Substitutions in a helical minibinder directed at endoribonuclease YbeY

The starting design is a 90-residue minibinder that lays two helices against YbeY, an endoribonuclease from Actinomycetota. Every structure and binding effect described here is a computational prediction rather than a measurement.

Target sequence: MEILISDRQNNLKIDALSLKELAEFTLVFEEVDNLAELSMVFVDEEEIERLNSQYRGAEEPTDVLSFPLFDKVPQEKTEHLLMLGDVVICPSVARRNALEMRRSLEKELNMLLVHGILHLLGYDHIEPKDEILMKMRQKEILKKFAQSRSDNK

Starting binder sequence: MAEIEKQIEEYQRDIKSVDKSIFALDYFIKILEDDADDDDNPDKEEIKKQLKRYKKLLEYKKERFENLKEELAEAIAEYYEEKEEEEEEQ

The predicted pose of the binder on its target:
Amino acid sequence: MEILISDRQNNLKIDALSLKELAEFTLVFEEVDNLAELSMVFVDEEEIERLNSQYRGAEEPTDVLSFPLFDKVPQEKTEHLLMLGDVVICPSVARRNALEMRRSLEKELNMLLVHGILHLLGYDHIEPKDEILMKMRQKEILKKFAQSRSDNK
Amino acid sequence: MAEIEKQIEEYQRDIKSVDKSIFALDYFIKILEDDADDDDNPDKEEIKKQLKRYKKLLEYKKERFENLKEELAEAIAEYYEEKEEEEEEQ
């Protein structure tokens, strides 16, 4: 399992190790092959706005974008590396949203990362029922991750 | 007729998906090249391996994109040929 991090912004300090651990936990929880690969890129607000415009063709507020490389994640275990794709997060936008929702930046970044990974794995919210299922799965992963860190003392 | 229309929709969906993959691969290849150029990066060798894989996948996606466009054009031509036959059978 290969998780690479590229921090391309200077606005906020990011606990990259903690986010890498959450990404690994998420992939294990979702039963993804141990030979999977993904990357996480942290960018400033100007860059994520540019990406959102070019990739989605929309002027939406965005704090996370997912770039899947598979149409469907293989269901069977493979002997070769699975390139899942990339998650791009803007910590500045995340901080602003966290303040509005009265959450810590850490909690917000965790939520965005899990959300981005679930998109890479093919979770979709084109329909309202799919959105509900994805949010429930995201919530479950975050709860279990927090429990696992507490149990490790 | 309905089967041809379904094929057209599937090709259009696949083309959009592949086009998005090409955009993403182009973007992340630039990121990886920049990160690999940093002599102090402890992940430099892993980044170079990932860069090779991304470039290979990009070439595959570009070829698939062109093939899908050809298949779509053929399906569209078949759709209009059948539509003309239906109009002549009145």

On the binder's first helix, Phe23 and Tyr27 rest against a target helix around Leu51, Phe28 covers strand residues Val41, Phe67, Asp86 and Val88, and Asp34 and Asp35 pair with target Arg8. On the second, Arg53 pairs with target Glu37, while Tyr54 and Leu57 lie on target Leu69 and Met83. Each mutant is built from and compared with the template, the best design up to that point.

1. Predicted affinity following Y27N and Y54T decreases. Binder Tyr27 and Tyr54 each combine packing with a hydrogen bond, to target Glu47 and Asp86 respectively. Neither shorter replacement keeps a steady contact, and the binder sits differently, suggesting that one or both rings help position it.

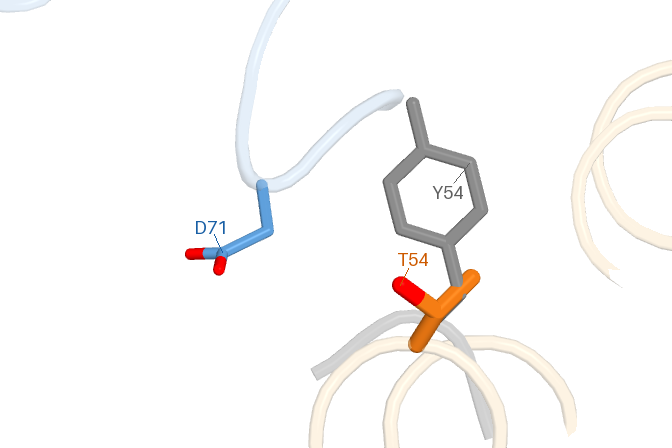
Y54T near target Asp71, with the old binder superposed on the new pose, the old side chain gray, the new one orange and target residues blue. Dashes in these pictures mark polar contacts in a single prediction; the text goes by what most predictions agree on, which may be fewer bonds.

2. The sequence containing Y27F, F28Y and D35S is predicted to bind about as tightly as the template. The binder shifts: Phe27 takes over the target patch formerly under Phe28, and Tyr28 moves along the sheet to hydrogen-bond with target Glu37. These gains may offset the bonds to target Ser6 and Arg8 that Ser35 lacks.

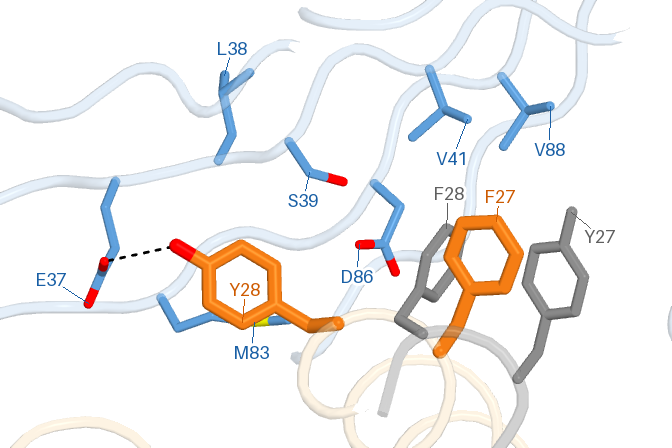
F28Y and Y27F with target Glu37, Ser39, Val41, Asp86 and Val88.

3. With F23H, A24V and Y54W, the mutant is predicted to be a far looser binder. No reliable placement emerges, so the cause is unresolved. The substitutions make the group facing target Leu51 more polar, add bulk against target Phe67 and remove the hydroxyl bonded to target Asp86.

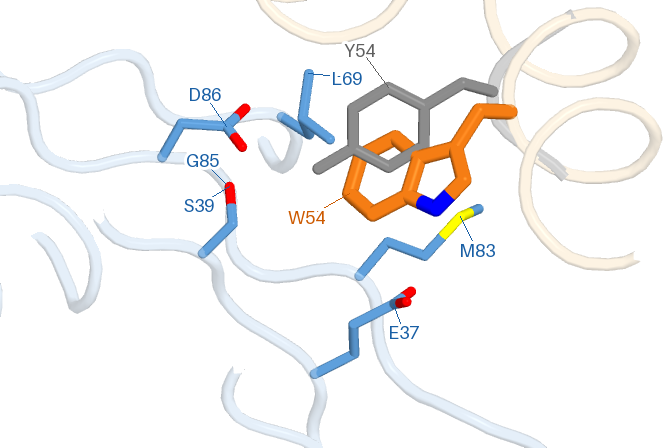
Y54W, superposed on the template's pose, with target Glu37, Leu69, Met83 and Asp86.

4. Modelled affinity after D43N and Y54W falls. Binder Trp54 keeps target Met83 and hydrogen-bonds to Glu37, but gives up Leu69 and Asp86, while binder Asn43 leaves target Leu4. Neighbouring binder residues also lose packing, so tyrosine plausibly fits position 54 better.

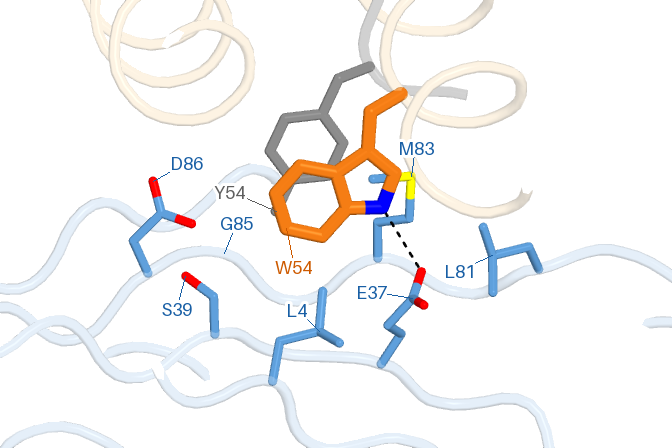
Y54W with target Glu37, Ser39, Met83 and Asp86.

5. The sequence carrying S17T and F28W is expected to bind far more loosely. Its position on the target is uncertain. Binder Ser17 only grazes target Asp71, whereas Phe28 is central, making the bulkier tryptophan the likelier cause.

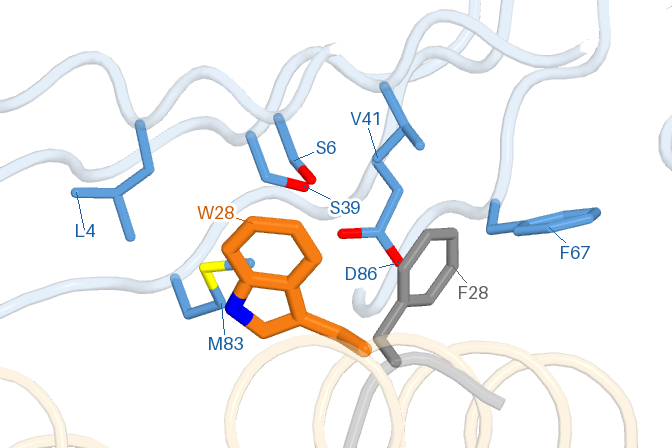
F28W with target Ser39, Val41, Phe67 and Asp86.

6. Combining F23W and Q50S yields a tighter predicted binder, which becomes the template. Binder Trp23 meets the same target residues as phenylalanine, Leu51, Gln54 and Tyr55, presumably covering them more fully. Binder Ser50 replaces packing on target Leu4 and Glu37 with a hydrogen bond to Glu37, and Lys61 gains a salt bridge to target Asp71. The two substitutions' contributions cannot be separated.

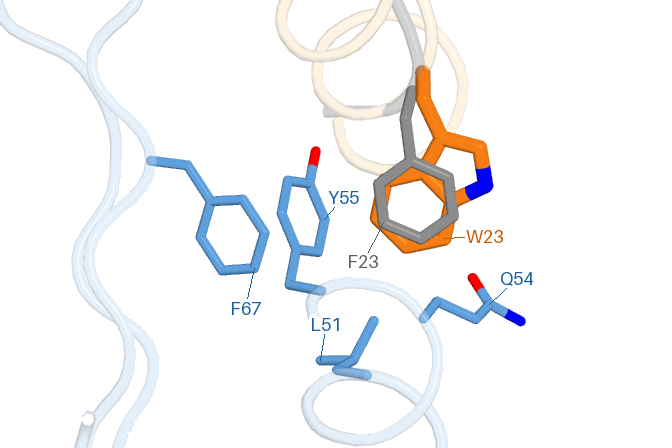
F23W with target Leu51, Gln54, Tyr55 and Phe67.

7. Computed affinity following F28I and I31Q drops sharply, and no dependable complex is obtained. Binder Phe28 and Ile31 both cover target Val41 in the template. A branched residue at one position and a polar amide at the other may suit that nonpolar surface poorly.

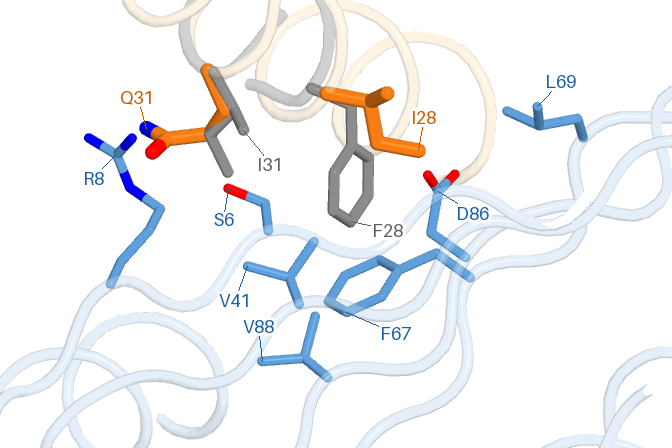
F28I and I31Q, superposed on the template's pose, with target Arg8, Val41, Phe67 and Val88.

8. The sequence with F28L and R64M is predicted to bind much more loosely. Binder Leu28 retains target Asp86 but loses Val41, Phe67 and Val88, and binder Tyr27 leaves target Glu47. Position 64 has no steady contact before or after, which points to the leucine despite its hydrophobicity.

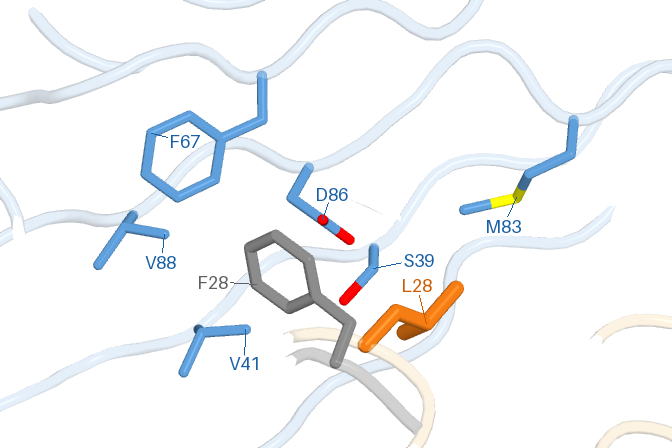
F28L with target Val41, Phe67, Asp86 and Val88.

9. E46V and R53V together give a looser predicted binder. Binder Val46 removes a like-charge approach to target Glu2, but Val53 forfeits the salt bridge to target Glu37 and packing on Leu81, and scarcely reaches Met83. Losing arginine's charge and reach probably outweighs any relief of repulsion.

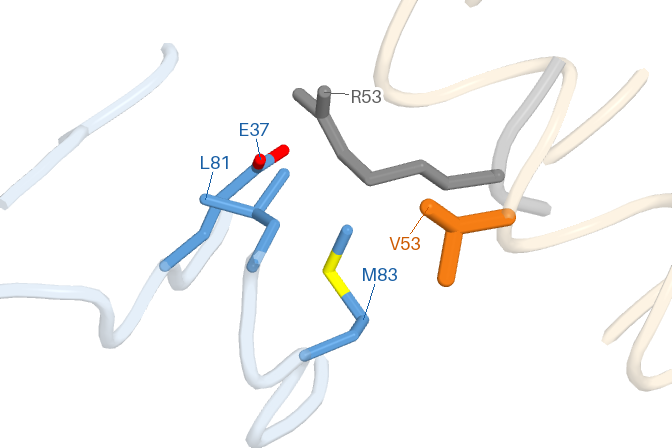
R53V with target Glu37, Leu81 and Met83.

10. Predicted affinity after L25M, F28W and L57Y decreases greatly, leaving no trustworthy pose. Both binder leucines lie against target Leu69 in the template, so their replacements may disturb that patch. Tryptophan at 28 again accompanies a large loss.

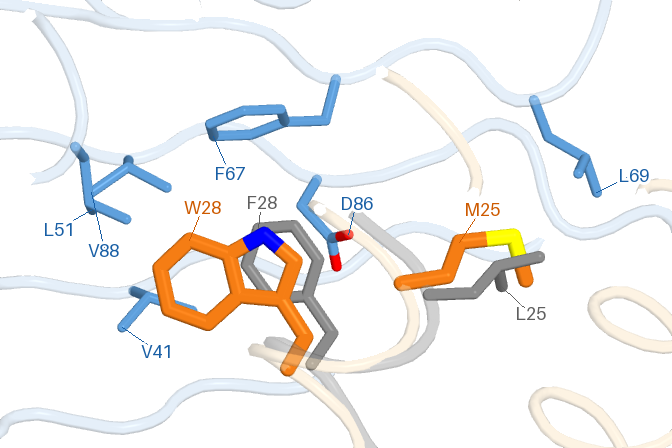
F28W and L25M with target Val41, Phe67, Leu69 and Val88.

11. The sequence containing F28W and L57I is modelled as binding far more loosely, again without a settled position. Isoleucine could alter packing on target Leu69 and Met83, but the recurring binder Trp28 suggests that its fused rings are too large for the site over the sheet.

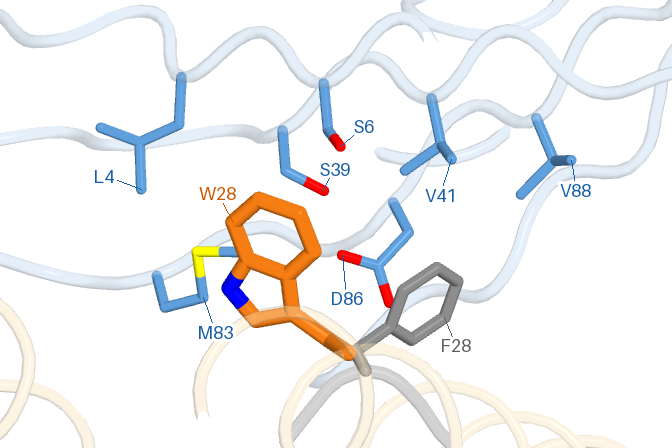
F28W with target Ser39, Val41, Asp86 and Val88.

12. With A24S and E88D, the mutant is predicted to be about as tight a binder as the template, which is retained. Binder Ser24 touches target Phe67 as alanine does, probably because it is similarly small. Binder position 88 has no steady contact in either form.

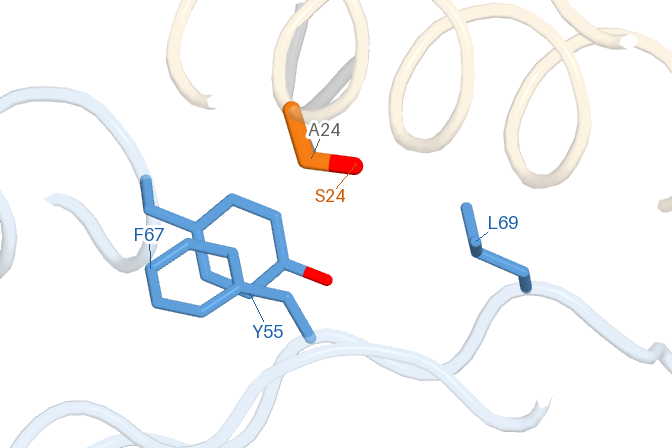
A24S with target Tyr55, Phe67 and Leu69.

13. Expected affinity following F28S, S50M and R53S falls steeply, and the binder cannot be placed reliably. The substitutions remove the central ring over target Val41 and the side chains that form a hydrogen bond and a salt bridge with target Glu37. Any of these losses could contribute.

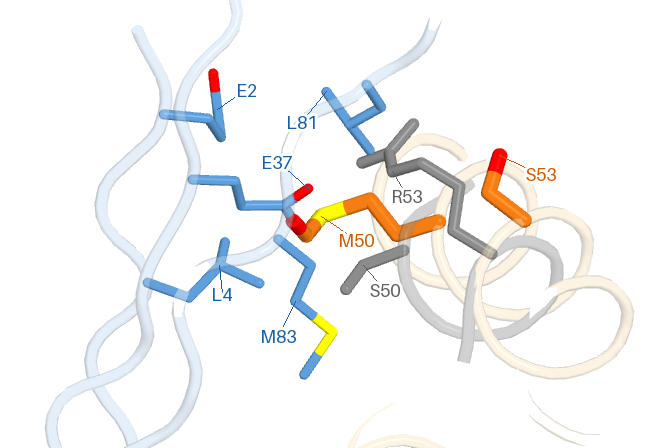
R53S and S50M with target Glu37, Leu81 and Met83.

14. The sequence carrying S21Q, F28M and D34E is predicted to bind more tightly and becomes the template. Where serine only brushes target Pro68, binder Gln21 reaches Leu69 and hydrogen-bonds to Asp71. Binder Glu34 preserves the salt bridge to target Arg8. Binder Met28 keeps only target Val41 and Asp86, but Trp23 and Tyr27 now cover target Phe67, with Tyr27 leaving Glu47. Unbranched, flexible methionine may accommodate this arrangement, although no substitution can be credited alone.

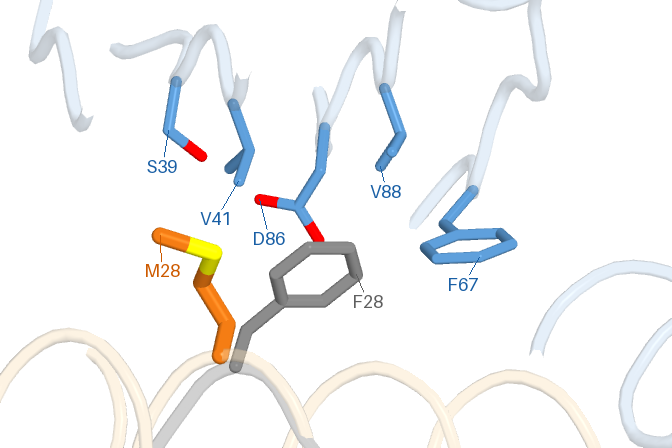
F28M with target Val41, Phe67, Asp86 and Val88.

15. Y27L, S50D and R53F produce a far looser predicted binder with no credible pose. The binder loses a ring over target Leu51 and Phe67, and beside target Glu37 it loses a positive charge while acquiring a negative one. Both poorer packing and repulsion are plausible.

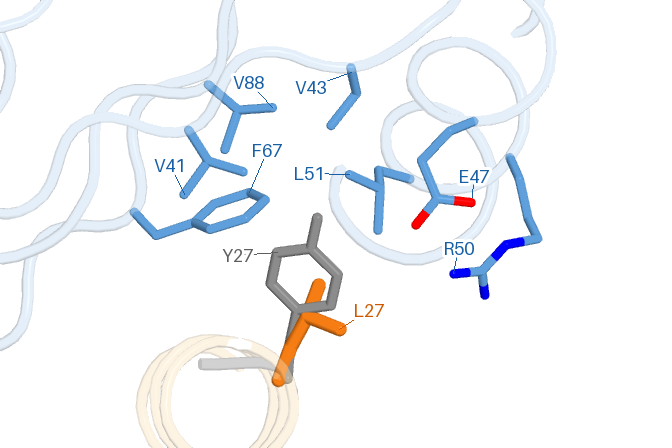
Y27L, superposed on the template's pose, with target Glu47, Leu51 and Phe67.

16. Computed affinity after A24S and Q90N is essentially maintained, and the template stays. Binder Ser24 again rests on target Phe67, and the terminal residue has no steady contact before or after. Binder Tyr27 regains its hydrogen bond to target Glu47 without evident benefit.

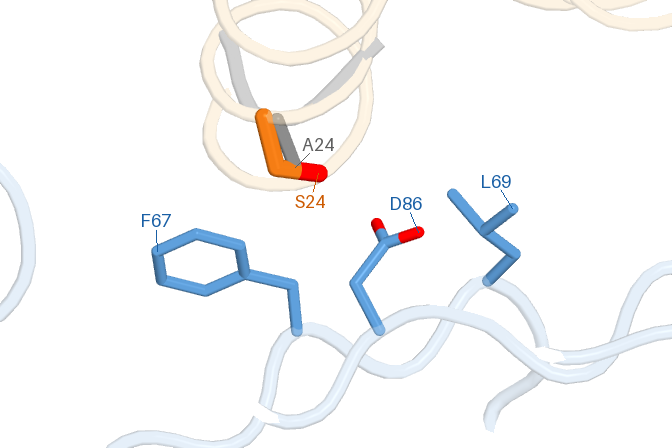
A24S with target Phe67, Leu69 and Asp86.

17. The sequence with W23R, Y27W and R64K is predicted to bind more loosely. Binder Arg23 retains target Tyr55, adding a backbone hydrogen bond, but loses Leu51, Gln54 and Phe67. Binder Trp27 adds target Val41, Val88 and Glu47 to its contacts, and Lys64 keeps arginine's salt bridge to target Asp71. The missing ring at 23 is therefore the likeliest cause.

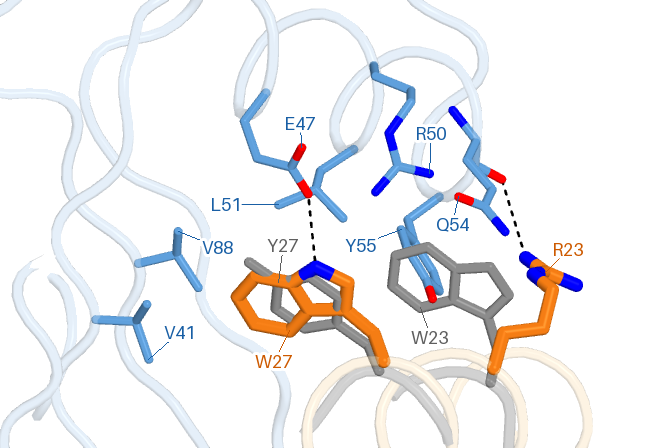
Y27W and W23R with target Val41, Glu47, Leu51, Gln54 and Tyr55.

The best design is mutant 14, carrying S21Q, F23W, F28M, D34E and Q50S. Its interface is modelled with confidence, and its predicted binding is far stronger than that of the starting design.

Final binder sequence: MAEIEKQIEEYQRDIKSVDKQIWALDYMIKILEEDADDDDNPDKEEIKKSLKRYKKLLEYKKERFENLKEELAEAIAEYYEEKEEEEEEQ

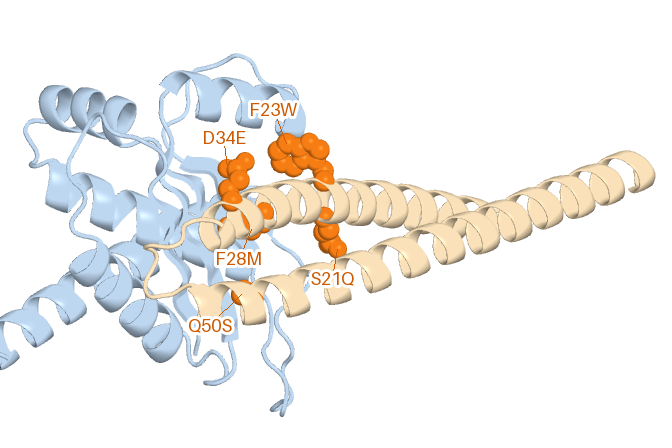
The final complex, with the target pale blue, the binder pale orange and side chains differing from the start shown as orange spheres.

The predictions favor aromatic residues at binder positions 23 and 27, covering target Leu51, Tyr55 and Phe67, with a small alanine or serine at 24. Over target Val41, position 28 accepts methionine, phenylalanine or, in a shifted pose, tyrosine. Binder Leu25, Tyr54 and Leu57 cover target Leu69 and Met83, with the tyrosine also bonding to Ser39 and Asp86.

Around this core, the favored designs offer complementary polar groups: acidic residues at 34 and 35 for target Arg8, Ser50 and Arg53 for target Glu37, and Gln21 and a basic residue at 64 for target Asp71. With the caveat that each was tested alongside other substitutions, the predictions argue against tryptophan, leucine, isoleucine or serine at 28, against losing the rings at 23 and 27, and against replacing Arg53 or Tyr54.